Engineer: A phenylalanine on a helix of the target, a FeoA family protein from Campylobacterales, marks the site for this nanobody.

The target sequence is MTLDEIIPYKPAIIKEITASGILLQKLFDMGFIEGTSIKLIRHSPLKDPIEVELLSYHITLRVNEAKAVKVSYE

The starting nanobody is QWQLVESGGGLVQAGGSLRLSCTASGFTSRRYTMGWYRQTAGNEREWVAFIFSSGRLVYADSVKGRFTISRDNAKNTVYLQMNSLKPEDTAVYYCATHAIDTSRGDRQKSYWGQGTPVTVSS

Folding the sequences together gives this model.
Amino acid sequence: MTLDEIIPYKPAIIKEITASGILLQKLFDMGFIEGTSIKLIRHSPLKDPIEVELLSYHITLRVNEAKAVKVSYE
Amino acid sequence: QWQLVESGGGLVQAGGSLRLSCTASGFTSRRYTMGWYRQTAGNEREWVAFIFSSGRLVYADSVKGRFTISRDNAKNTVYLQMNSLKPEDTAVYYCATHAIDTSRGDRQKSYWGQGTPVTVSS
């Protein structure tokens, strides 16, 4: 499943980043490291962007960017 | 391939300090994150602190205010200064590097040191 699809506040594990090029570099620089726990906090009132918690801080992402982040609960 | 060598672990009394070092060699990527994990018996490794290639620092809530991560680029060395140590900080501390492998299909890879034991006695 992808990051934009997870249940809010339920921790998930980053399994794979399917982006390439500039988006891959952006996600890596923001701390999207495979094996790291991540939580969806909320969608914005306009449903895009989303807010997530990663490495003890909060980030906003566009939904299309979040689809490049594959996660699982186990 | 990255090679990571840790040092600085040992036995210390609660309230004391230790400084861990991790020296990296064999660089094959220009974009990487270095940091520290720790592992207690029967548990999974948990992240402690990272320093990003940008210089940005992150700390786990359990160590914030007591531990400081730093980098000496001239020596390719990352340090973890651990102050006000508590018995619950007892663990094997691992240096790790996360990097993007730009071979076929751009992928993240992780590299690990052998671990350095830290024991904090009460």
């Amino acid at each position: 499943m992808t990051l934009d699809e997870i249940i809010p506040y339920k921790p998930a594990i980053i399994k794979e980043i399917t982006a390439s090029g500039i988006l891959l570099q952006k996600l890596f620089d923001m701390g999207f490291i495979e094996g790291t726990s991540i939580k969806l906090i909320r969608h914005s009132p306009l449903k895009d962007p989303i807010e997530v918690e990663l490495l003890s801080y909060h980030i906003t992402l566009r939904v299309n960017e979040a689809k490049a982040v594959k996660v699982s609960y186990e | 391939q990255w090679q990571l060598v840790e040092s600085g672990g040992g036995l210390v009394q609660a309230g004391g300090s230790l400084r861990l070092s991790c020296t990296a060699s064999g660089f094959t990527s220009r974009r990487y994150t270095m940091g520290w994990y720790r592992q207690t018996a029967g548990n999974e490794r948990e992240w402690v602190a990272f320093i990003f290639s940008s210089g940005r620092l992150v700390y786990a809530d359990s160590v914030k205010g007591r531990f400081t991560i730093s980098r000496d680029n001239a020596k390719n060395t990352v340090y973890l200064q651990m102050n006000s140590l508590k018995p619950e900080d007892t663990a094997v501390y691992y240096c790790a590097t996360h990097a993007i492998d730009t071979s076929r299909g751009d992928r993240q890879k992780s590299y690990w040191g052998q671990g350095t034991p830290v024991t904090v006695s009460s």

Analyst: That residue is the target's F28, with L24, Q25 and D29 nearby and loops carrying I33 and L55 alongside. All structures and binding effects here are predictions, not measurements, and may be mistaken.

Engineer: So if I introduce R31->I in the binder's CDR1, does binding go down?

Analyst: Yes, predicted binding drops sharply. Arginine lies against target F28 and forms a salt bridge with D29. With isoleucine, the binder cannot be placed reliably, so there are no new contacts to interpret.

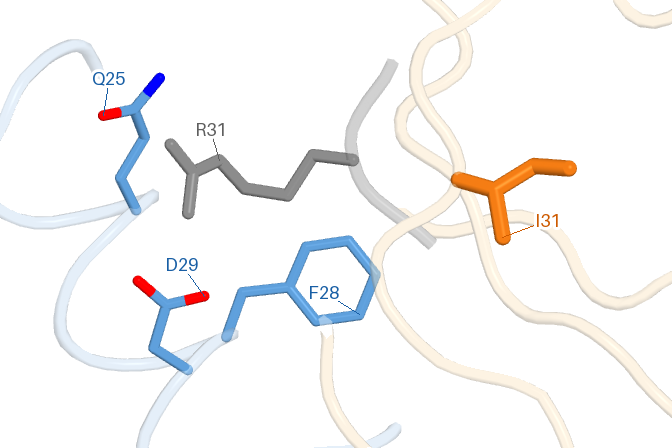
Binder R31->I is shown near target Q25, F28 and D29, with the old side chain gray, the new one orange and target residues blue. The close-ups each come from a single predicted structure, whose polar contacts are dashed; the text goes by what most predictions agree on, which may be fewer bonds.

Engineer: Give me a call on R31->S: keep, cut, or indifferent?

Analyst: Indifferent; predicted binding is flat. Serine trades the salt bridge for hydrogen bonds to target Q25 and D29, while binder R107 pairs with target E16. These polar contacts may compensate.

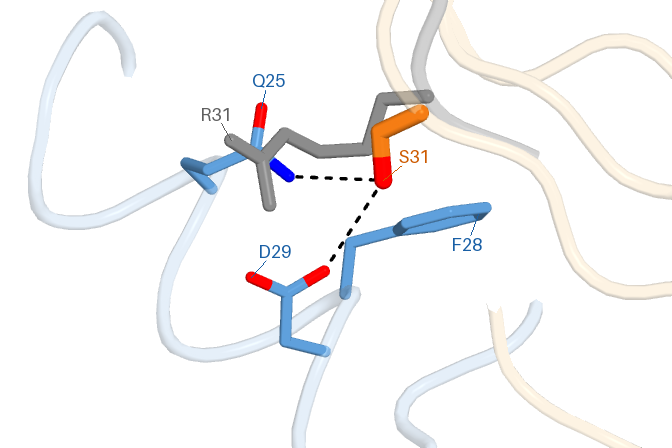
Binder R31->S is shown with target Q25, F28 and D29.

Engineer: Does R31->Y leave binding intact?

Analyst: Yes, essentially untouched in the prediction. Tyrosine rests against target Q25, so the salt bridge appears dispensable. Arginine, serine and tyrosine all offer a polar group, which may suit this edge of the helix. The start remains the running best.

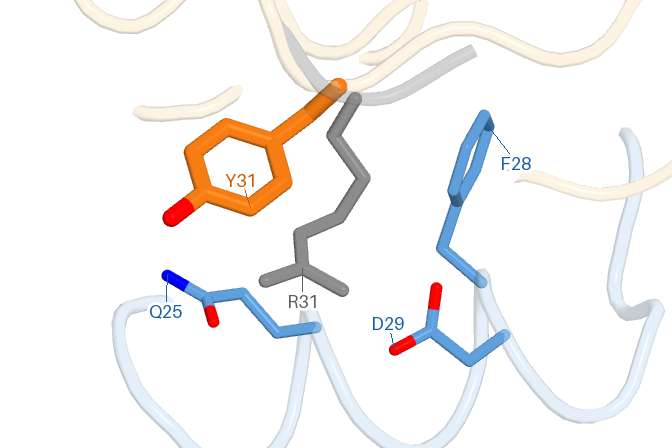
Binder R31->Y is shown with target Q25, F28 and D29.

Engineer: If I introduce Q108->L in CDR3, does binding go down?

Analyst: Yes, it is predicted to drop. Glutamine touches target F28 and E34 and hydrogen-bonds to the backbone of F32 and E34. Leucine retains the F28 contact but cannot make those bonds, a loss that new contacts elsewhere apparently fail to repay.

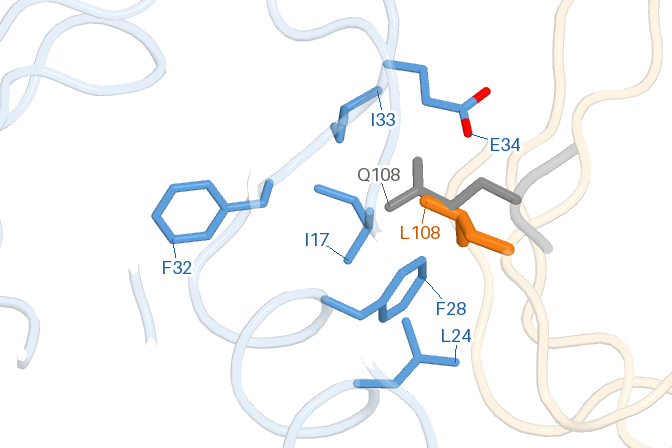
Binder Q108->L is shown with target F28, F32 and E34.

Engineer: Your call on A99->L in CDR3: keep, cut, or indifferent?

Analyst: Keep; predicted binding improves, making this variant the running best. Both side chains only graze target F28, so direct contacts don't explain the gain. Elsewhere, binder D106 gains a hydrogen bond to the target's G21 backbone, and binder R31 loses its F28 contact.

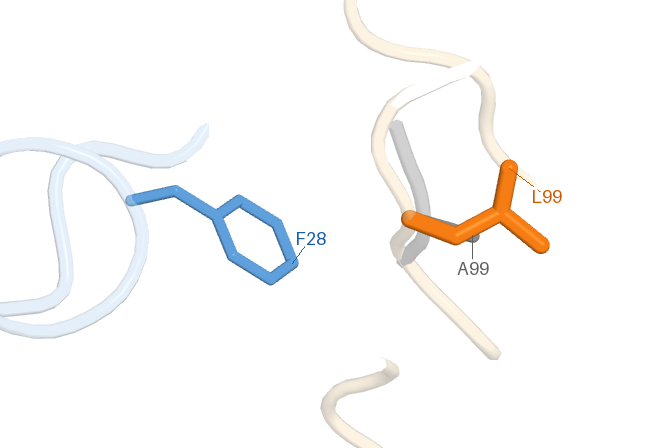
Binder A99->L is shown beside target F28.

Engineer: Does T33->V in CDR1 leave binding intact?

Analyst: Yes, and it improves modelled binding, so it joins the running best. Threonine scarcely reaches target F28 and I33, whereas valine settles against F28. Exchanging a hydroxyl for a methyl preserves the shape and probably suits the nonpolar ring better. Binder R31 also regains its contact with that ring.

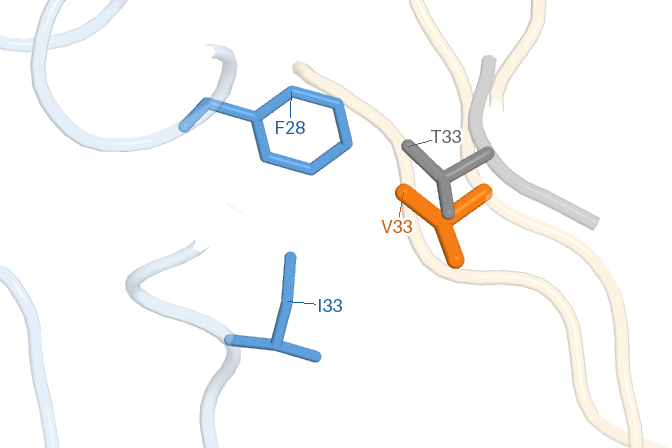
Binder T33->V is shown with target F28 and I33.

Engineer: If I put F52->S into CDR2, does binding go down?

Analyst: Yes, computed binding falls steeply. Phenylalanine covers target G31 and L55; serine leaves both and touches D29. Binder S53 gains a hydrogen bond to target D29, but that seems insufficient to replace the nonpolar bulk.

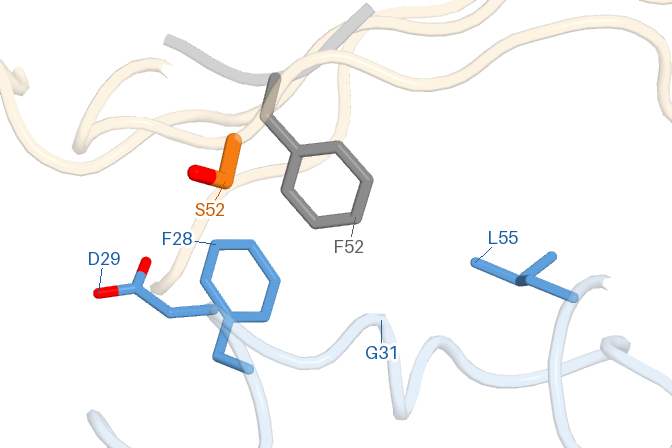
Binder F52->S is shown with target D29, G31 and L55.

Engineer: And F52->L: keep, cut, or indifferent?

Analyst: Keep; predicted binding improves, and this becomes the running best. Leucine gives up target L55 but stays against G31, while binder V33 reaches target I33, binder V58 meets target Y57, and binder S53 bonds to target D29. The serine variant has that bond too, so it cannot be the whole explanation. Leucine may cover the glycine while letting its neighbours settle closer.

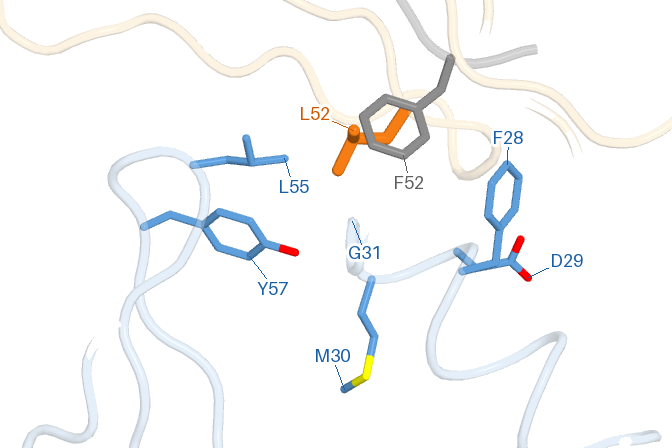
Binder F52->L is shown with target D29, G31, L55 and Y57.

Engineer: Does the reversal L99->A leave binding intact?

Analyst: Yes, predicted binding is about the same. Either residue merely brushes target F28, and binder H98 now contacts that ring. Leucine's earlier advantage may depend on the surrounding sequence, though it stays in the running best.

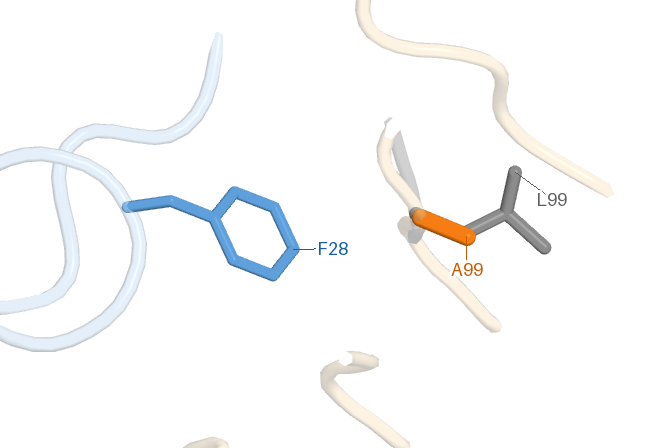
Binder L99->A is shown beside target F28.

Engineer: So if I introduce Q108->I, does binding go down?

Analyst: Yes, the predicted drop is large. Isoleucine touches target I17, L24 and F28 but forfeits glutamine's bonds to the F32 and E34 backbone. Extra hydrophobic contact seems a poor exchange for satisfying those polar groups.

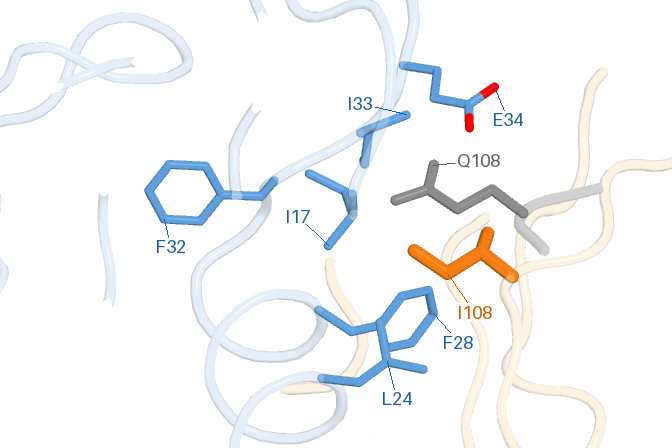
Binder Q108->I is shown with target I17, L24, F28, F32 and E34.

Engineer: Give me a call on L99->W: keep, cut, or indifferent?

Analyst: Indifferent; modelled binding is flat. Even tryptophan, like leucine, hardly meets target F28, suggesting that this side chain lies mostly outside the interface. Added contacts from binder H98 and D106 bring no clear benefit.

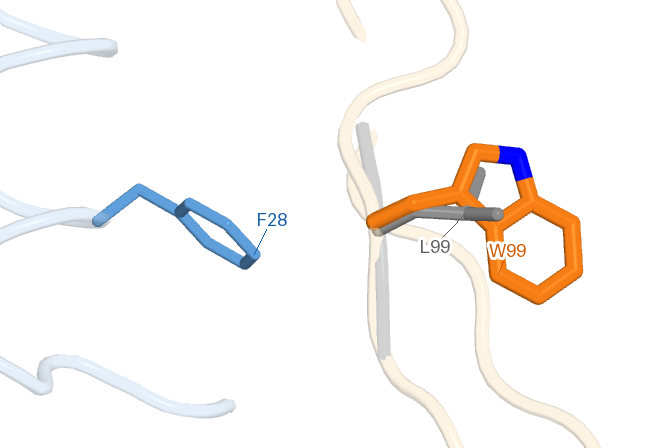
Binder L99->W is shown beside target F28.

Engineer: Does D106->I in CDR3 leave binding intact?

Analyst: Yes, it is predicted to be essentially unchanged. Aspartate and isoleucine both lean on target L24, so the charge appears unnecessary and a greasier surface no better. Aspartate stays.

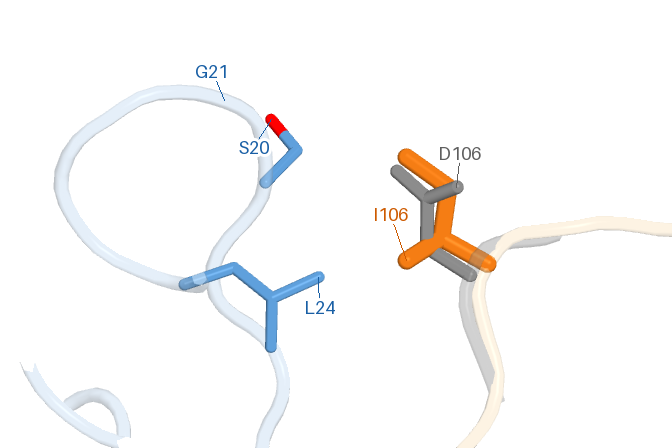
Binder D106->I is shown with target S20, G21 and L24.

Engineer: If I make the CDR3 substitution H98->W, does binding go down?

Analyst: Yes, computed binding drops. Histidine contacts target I33; tryptophan adds F28, but binder K64 loses its hydrogen bond to the target's S56 backbone. The larger ring may shift how the nanobody sits.

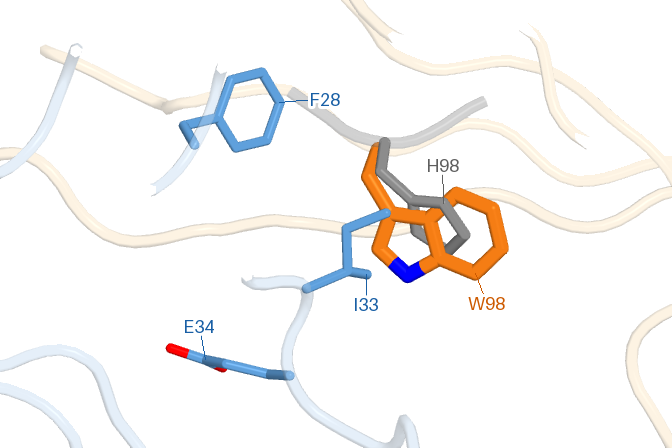
Binder H98->W is shown with target F28, I33 and E34.

Engineer: What about Q108->Y: keep, cut, or indifferent?

Analyst: Cut; predicted binding worsens greatly. Tyrosine reaches target I17, L24 and F28 and retains a backbone bond to E34, but loses the one to F32. Binder W47 and F50 also lose contact with target S56 and L55, respectively, suggesting that the bulk disturbs the wider fit.

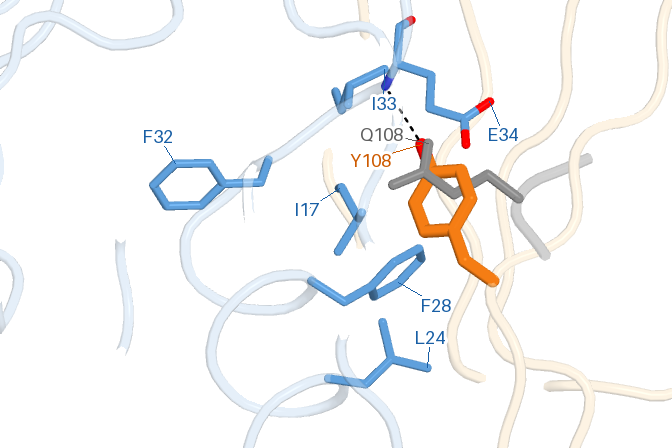
Binder Q108->Y is shown with target I17, L24, F28, F32 and E34.

Engineer: Does Q108->K leave binding intact?

Analyst: No, it impairs predicted binding. Lysine still touches target E34, but bonds to the backbone of I17 instead of F32 and E34. Its amine only donates hydrogen bonds, whereas glutamine's amide can also accept them, which may matter here.

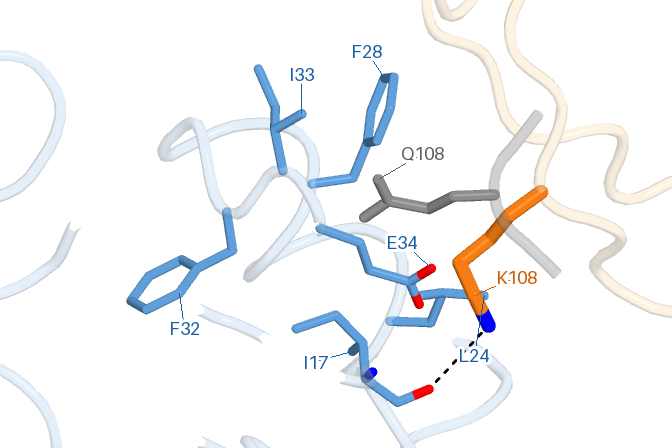
Binder Q108->K is shown with target I17, F32 and E34.

Engineer: If I introduce F50->M in CDR2, does binding go down?

Analyst: No, it holds steady in the prediction. Methionine contacts target I33 and L55 just as phenylalanine does, so hydrophobic bulk may matter more than aromaticity. The running best is unchanged.

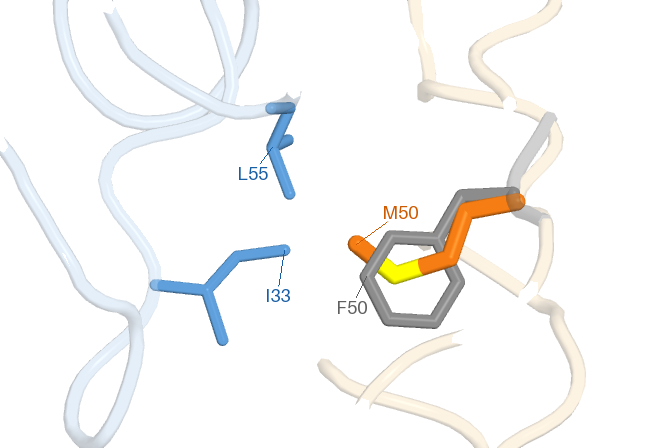
Binder F50->M is shown with target I33 and L55.

Engineer: Which design comes out best overall?

Analyst: The one carrying T33->V, F52->L and A99->L. It is predicted to bind far better than the start, with moderate confidence in the modelled interface.

Its sequence is QWQLVESGGGLVQAGGSLRLSCTASGFTSRRYVMGWYRQTAGNEREWVAFILSSGRLVYADSVKGRFTISRDNAKNTVYLQMNSLKPEDTAVYYCATHLIDTSRGDRQKSYWGQGTPVTVSS

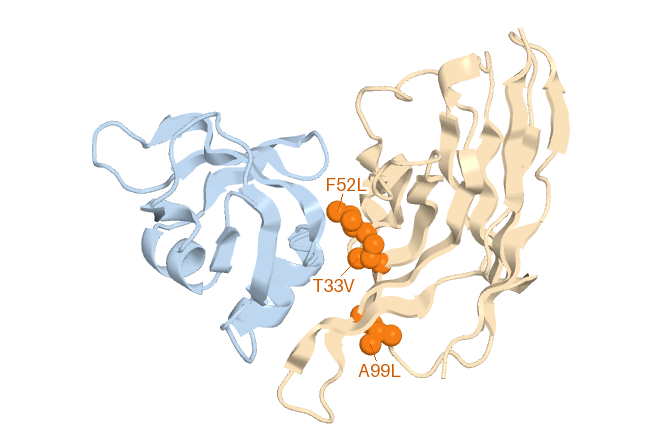
The whole final complex is shown with the target pale blue, the binder pale orange and side chains that differ from the start as orange spheres.

Engineer: What does this target want from a binder?

Analyst: The predictions favor modestly sized nonpolar side chains beside a precise polar anchor. That anchor is binder Q108, whose amide bonds to the target backbone at F32 and E34. Valine at binder position 33 suits target F28 and I33, leucine at 52 covers target G31, and phenylalanine or methionine at 50 spans target I33 and L55.

Around these, binder I100 meets target L24 and F28, and binder W47 and V58 meet the target's stretch from L55 to Y57, though no variant tests those positions. Binder positions 99 and 106 tolerate quite different side chains, and 31 accepts arginine, serine or tyrosine.

In the binder, the predictions argue against isoleucine at 31, shrinking 52 to serine, enlarging 98 to tryptophan and, most consistently, replacing the glutamine at 108, even with a side chain that touches more of the target.